A binder for this site has to cover exposed aromatic and aliphatic side chains while accommodating the charged groups among them. The target is a barstar family protein from Gammaproteobacteria, possibly one domain of it, and the binder is a 76-residue minibinder. None of these binders has been made or assayed; all structures and binding effects are computed.

Target sequence: MDDPQQTWDDYYSRIKTRKVDEATMLWENMLKAGVSSETVFAMDFTHFCDLPEKLKELGKQLSENYELEFSHVDDKGYQFLSGTTRPYGNELSQVDFIGWVEFMCDVAQSYSCVFSSFTIESPELGLIWSNKDVESEKG

Starting design: QSARSKLSAEELKALRERQDDIFDKYPLNSPDAFSEAYLKELVDFNRIVREYSGFTPDLPANANPFSPGGLKAKKL

Backbone model:
Amino acid sequence: MDDPQQTWDDYYSRIKTRKVDEATMLWENMLKAGVSSETVFAMDFTHFCDLPEKLKELGKQLSENYELEFSHVDDKGYQFLSGTTRPYGNELSQVDFIGWVEFMCDVAQSYSCVFSSFTIESPELGLIWSNKDVESEKG
Amino acid sequence: QSARSKLSAEELKALRERQDDIFDKYPLNSPDAFSEAYLKELVDFNRIVREYSGFTPDLPANANPFSPGGLKAKKL
């Protein structure tokens, strides 16, 4: 018999699966463009929430490792949290990048927020990739 | 800590249908899957389930992979 917790877990699992698929496709494009295990990346991200106090608590946790900016809270309580690794970057394997995306999904879930977008840049290559640029695929 | 409530079978079915409708409306790899409309539907669904179930969010289980104990940051 299904219960509410299973519905909740399935919902977040579907969100996370989509983000991982986006990241996987993005990594393949990055490889084609010449990234390697030694390439250093800067990363940016956003989270979205309808509860400013929850987004603030999420930001408190993330502030240990990221520079953060909060958008204006709109008249219905919606707000974005943006973050960046800059001025620092990291060498990433695919496993590292996917793990980072999974972490962002999990931490957002813990505060009732939604991990929205991410951008990864190689300043060395002068290239930027975003999950918003993932090509449509036809089955 | 709020009082917990249980979903009826009918409420649970409605939530599952709403969940399916959200993901059907915003197919993977479409431009709409990053729209503010999609994000609002997700957080609204998240709120509805939380309010009905009395759900208390768990702390994140995973360490930040870019924390001091993970991958070293390099200046750009």

Each round alters the working design, the best so far, and is compared with it. Substitutions are always in the binder, and target residues are marked as such.

## Round 1

Q: What follows from S30N in a loop and R50K in helix 2?

A: The predicted effect is strongly negative, with no reliable pose. S30 has no steady contact, while R50 rests against target L51. Lysine keeps the charge but lacks arginine's broad, flat tip, which may matter here.

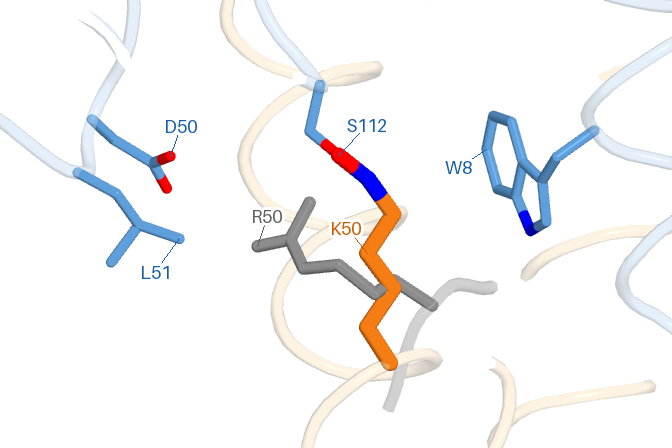
R50K near target W8, D50 and L51, with the old side chain gray, the new one orange and target residues blue. Each close-up shows one of several predicted models, with close polar atoms joined by dashes; the text counts only contacts that most of the models share.

## Round 2

Q: How do V43Y in helix 2 and F55K in a loop fare?

A: They are predicted to weaken binding greatly, and docking becomes uncertain. V43 nestles among target F48, C49, D50, Y78 and V114, where tyrosine may not fit. F55K also replaces a ring lying against target W8 with a charge.

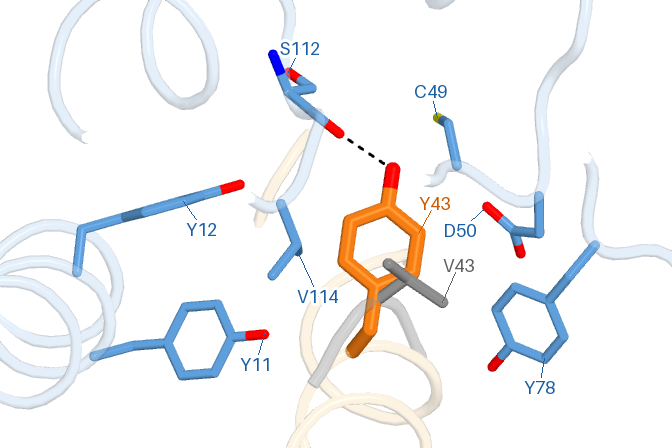
V43Y near target C49, D50, Y78 and V114.

## Round 3

Q: What about F23Y in helix 1, E41G in helix 2 and D58A in a loop?

A: The predicted effect is sharply negative, leaving no trustworthy pose. Only F23 has steady contacts, covering target Y11, R14, I15 and R18. An added hydroxyl may disturb that fit, and glycine may loosen helix 2.

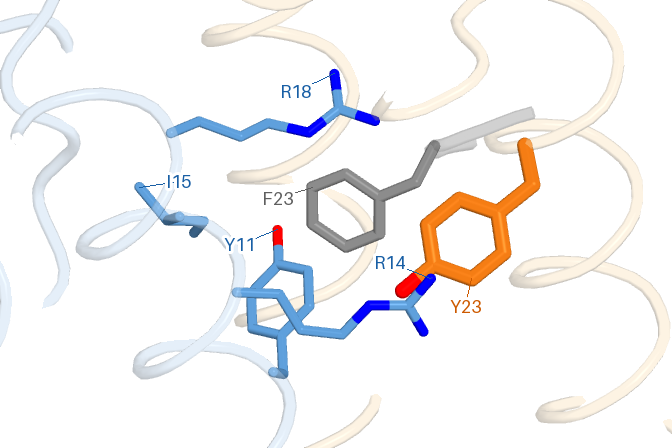
F23Y, overlaid on the earlier pose, near target Y11, R14, I15 and R18.

## Round 4

Q: What do N29G in a loop and L39P in helix 2 do?

A: Binding is predicted to weaken severely, and no dependable complex emerges. N29 only grazes target E135, but L39 lies against target F48, F80 and S116. Proline, which disrupts helices, is the likelier cause.

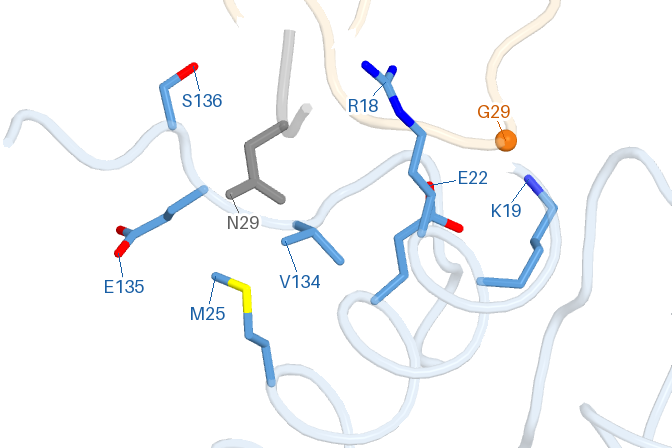
N29G, overlaid on the earlier pose, near target M25, V134 and E135.

## Round 5

Q: How do the loop substitutions L28I and D58K compare?

A: The predicted effect is positive, and both enter the working design. I28 keeps leucine's contact with target R18, and K58 brushes target S110. Binder L15 and F45 gain contact with target W8 as N46 loses it. These shifts do not clearly explain the gain.

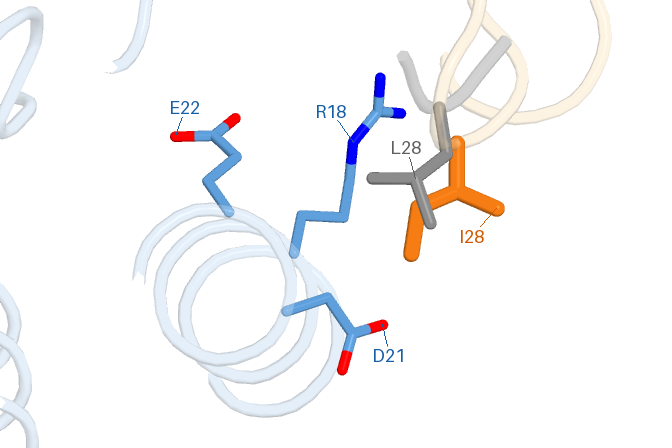
L28I near target R18, D21 and E22.

## Round 6

Q: What comes of S30I and P31G in a loop, with R47E in helix 2?

A: The set is predicted to weaken binding. I30 gains packing against target E135, while G31 has no steady partner. R47E turns a salt bridge with target D50 into a meeting of like charges, a plausible cost.

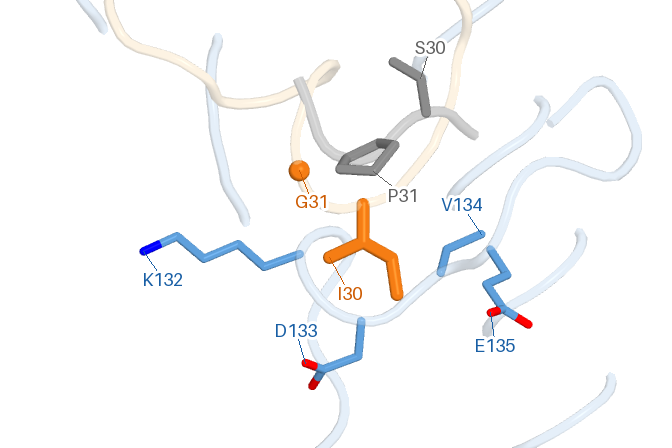
S30I and P31G near target V134 and E135, with the old binder overlaid on the new pose.

## Round 7

Q: What happens with R4A, S67I and P68L, all in loops?

A: Their predicted effect is negative. Position 4 stays unengaged, and position 67 still skims target N65. L68 meets target M43, whereas proline lay on target N65. Losing proline's rigidity may unsettle the loop.

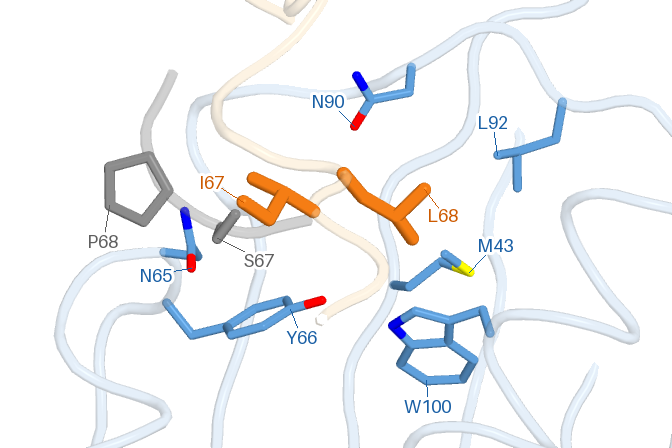
P68L and S67I near target M43 and N65, with the old binder overlaid on the new pose.

## Round 8

Q: How does the design take F23H in helix 1, with R4M and K74R in loops?

A: Binding is predicted to weaken. The smaller, more polar H23 holds target R14 but loses Y11, I15 and R18, suggesting that this patch prefers a hydrophobic ring. R74 loses the salt bridge to target E91, and M4 makes no steady contact.

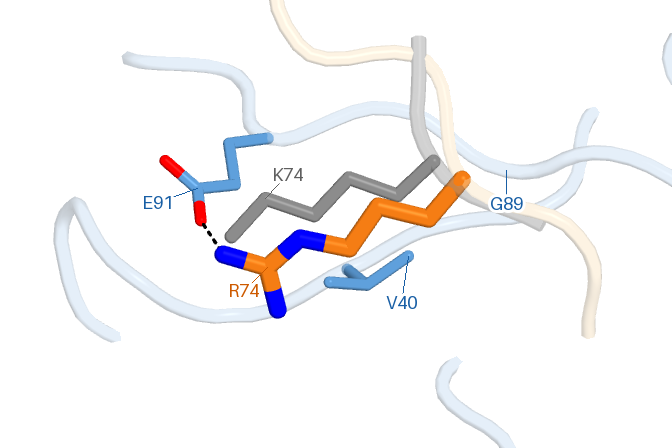
K74R near target V40, G89 and E91.

## Round 9

Q: What results from N46Q in helix 2, with T56E and P60V in a loop?

A: The trio is predicted to strengthen binding and is carried forward. The longer Q46 keeps hydrogen bonds to target Y11 and S112, adds one to Y12, and packs against target W8 and Y11. Positions 56 and 60 previously lacked steady contacts. E56 now hydrogen-bonds to target Q5 and S112, while V60 meets target D106, Q109 and S110. Any of the three could contribute.

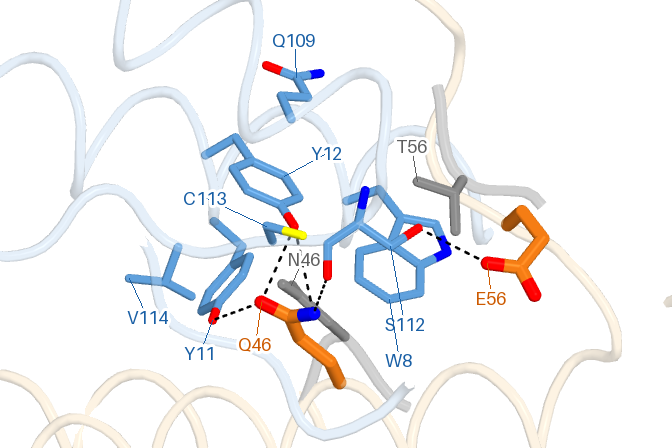
N46Q and T56E near target W8, Y11, Y12 and S112.

## Round 10

Q: How about V43F in helix 2, with K58L and K75M in loops?

A: The predicted effect is heavily negative, and the pose is unreliable. K58 and K75 contact target Q5 and Y88, respectively, in the working design. As in round 2, a ring at position 43 accompanies the collapse, suggesting limited room beside target F48 and Y78.

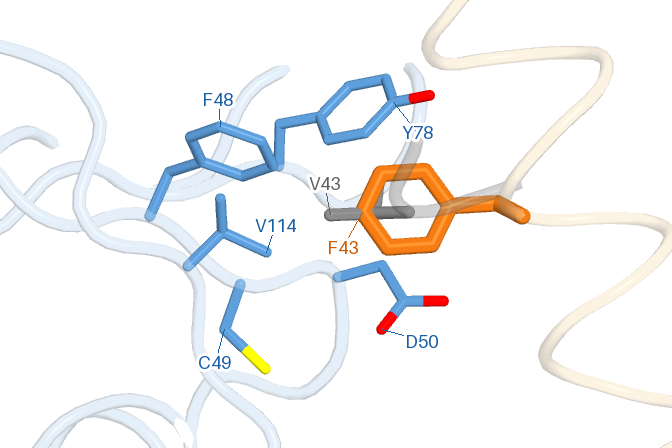
V43F near target F48, D50 and Y78.

## Round 11

Q: What do K40T in helix 2 and the loop substitutions E56I and S67D bring?

A: They are predicted to weaken binding. T40 keeps target Y78 but loses F48, and position 67 remains peripheral. I56 gives up glutamate's hydrogen bonds to target Q5 and S112, so a polar side chain may suit it better.

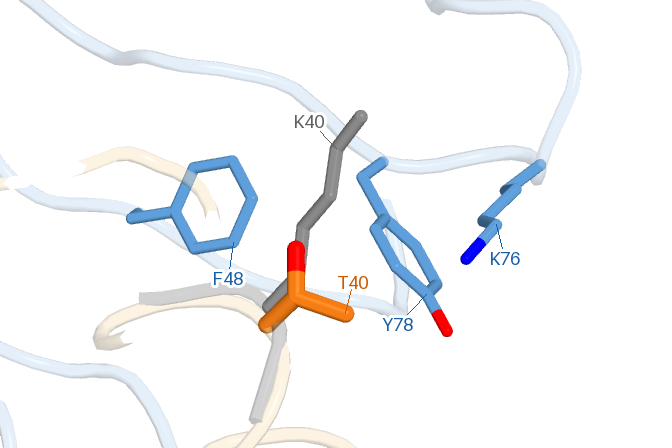
K40T near target F48 and Y78.

## Round 12

Q: Where do the loop substitutions P31D, L59E and N64F lead?

A: The predicted effect is negative. Position 31 stays unengaged, and E59 loses leucine's contact with target S110. F64 keeps target F103 and reaches W100, but surrenders target N65 and a hydrogen bond to Y66. The added aromatic packing apparently does not repay these losses.

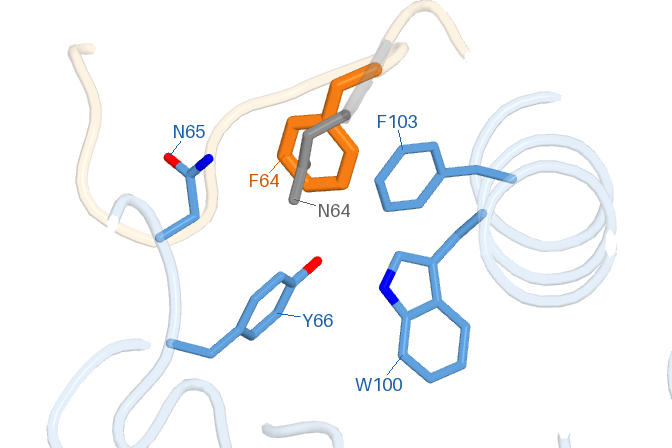
N64F near target N65, Y66, W100 and F103.

## Round 13

Q: What is the effect of N29G and K58P, both in loops?

A: The predicted effect is neutral, and neither is kept. Position 29 remains marginal. P58 still rests on target Q5, adds W8, and makes its backbone hydrogen bond to target Q109 instead of Q5. Lysine's charge seems dispensable.

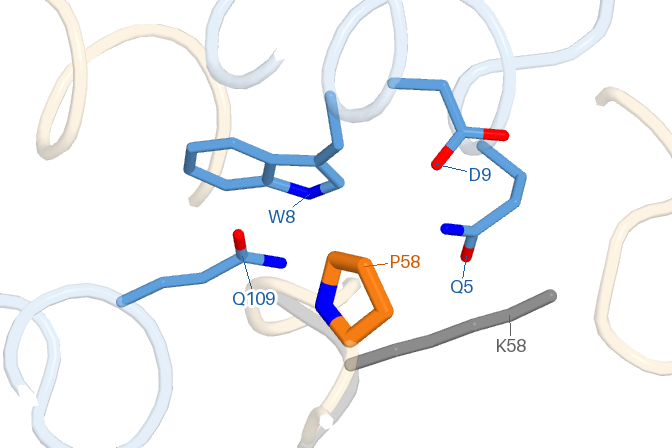
K58P near target Q5, W8 and Q109.

## Round 14

Q: What follows from F34D and F66D in loops, with Q46S in helix 2?

A: Binding is predicted to weaken greatly. Phenylalanine 34 lay against target E22, N131 and K132; aspartate pairs with target K19 but faces the acidic E22 and E135. The shorter S46 loses target Y11 and S112. D66 abandons target M43, N90, L92 and W100, a largely hydrophobic patch probably unsuited to charge.

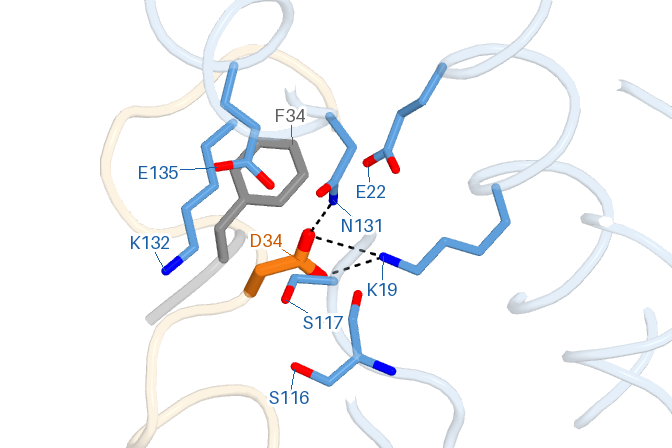
F34D near target K19, E22, N131 and E135.

## Round 15

Q: How do F23Y in helix 1 and the loop substitutions F66M and L76R perform?

A: Their predicted effect is negative. Y23 loses target Y11 and I15. M66 keeps target W100 but shifts from M43, N90 and L92 toward D96 and G99. R76 forfeits leucine's snug fit along target A42, P87, Y88, G89 and P123. Lost hydrophobic packing is the likely common cost.

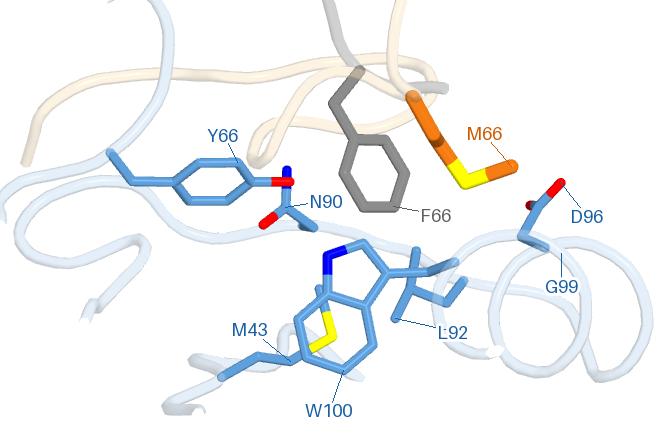
F66M near target M43, L92, D96 and W100.

## Round 16

Q: What about L12A in helix 1, K40P in helix 2 and K74E in a loop?

A: Predicted binding is essentially unchanged, and the working design stands. A12 still touches target D2, while P40 keeps target Y78 but loses F48. E74 retains the backbone hydrogen bond to target G89, though it now faces E91 with like charge. The lost salt bridge therefore seems nonessential.

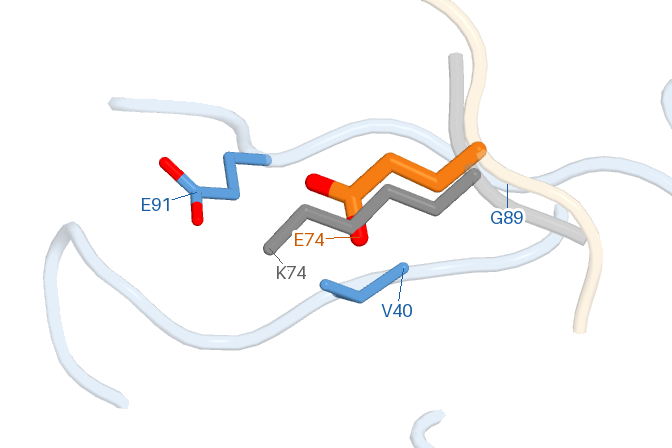
K74E near target V40, G89 and E91.

## Round 17

Q: What comes of the loop substitutions F34N, F55V and A73G?

A: Together they are predicted to strengthen binding, and all are adopted. N34 trades packing for hydrogen bonds to target K19 and E22; a neutral amide can serve both charges without aspartate's repulsion. V55 preserves contacts with target P4 and W8, and position 73 stays marginal. Binder I28 also gains target D21 and M25, so the credit cannot be assigned to one substitution.

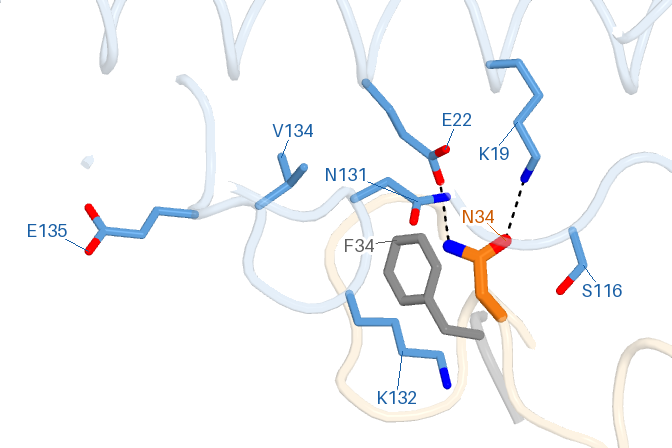
F34N near target K19 and E22.

## Round 18

Q: How do N29G in a loop and Y38M and V43I in helix 2 fare?

A: The predicted effect is neutral, so none is retained. G29 loses packing on target M25 and E135, and M38 loses a hydrogen bond to target R18. I43 keeps valine's contacts and adds target C49, suggesting room for one extra carbon.

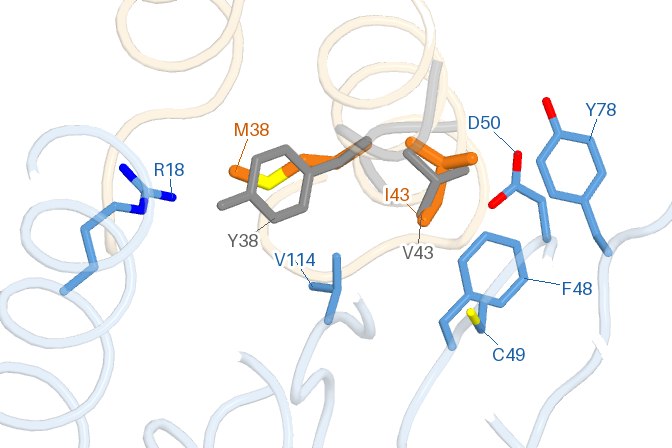
V43I and Y38M near target R18, F48, C49 and Y78.

## Round 19

Q: What happens with K6G and L59Y in loops and R50P in helix 2?

A: The predicted effect is strongly negative. G6 loses target D2, and Y59 loses target S110. P50 gives up arginine's packing on target W8 and its salt bridge to target D50, and may also distort the helix.

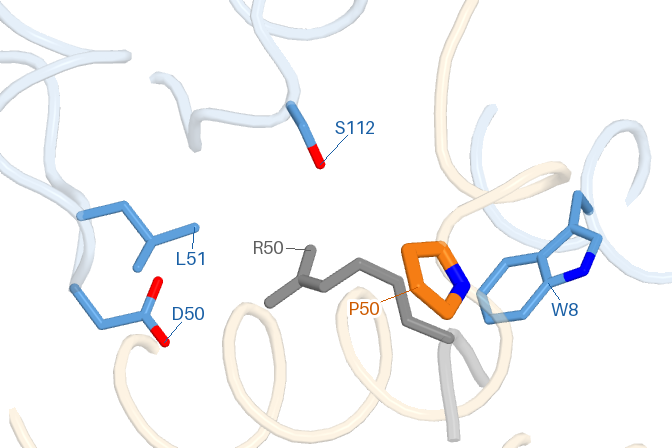
R50P near target W8, D50 and L51.

## What the target wants

The best design comes from round 17 and carries L28I, F34N, N46Q, F55V, T56E, D58K, P60V and A73G. It is predicted to bind far more strongly than the starting design, with a confidently modelled interface.

Final design: QSARSKLSAEELKALRERQDDIFDKYPINSPDANSEAYLKELVDFQRIVREYSGVEPKLVANANPFSPGGLKGKKL

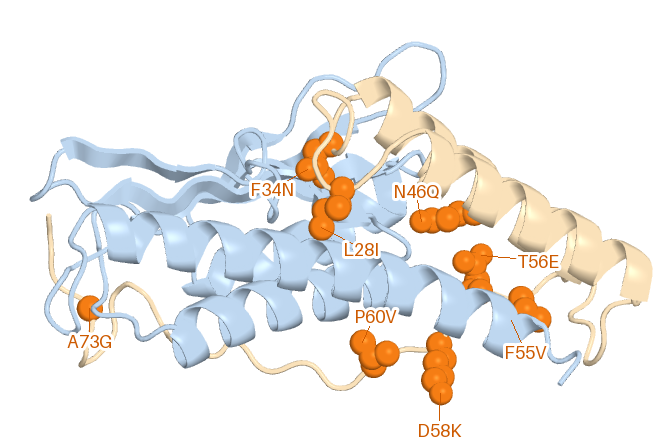
The final complex, with the target pale blue, the binder pale orange and side chains that differ from the start as orange spheres.

Because substitutions come in groups, each positional preference is an inference. The predictions favor hydrophobic anchors: binder F23 on target Y11 and I15, L39 and a compact valine or isoleucine at 43 on target F48, F66 on target L92 and W100, and L76 along target P87 to G89.

Around these, they favor well-matched polar groups: binder N34 between target K19 and E22, Q46 reaching target Y11, Y12 and S112, E56 beside target S112, N64 beside target Y66, and R50 across target W8 and D50. Binder V60 adds packing near target Q109.

They disfavor rings at binder position 43, proline at 39 or 50, acids at 34 or 47 facing target acids, and polar or charged replacements for the anchors.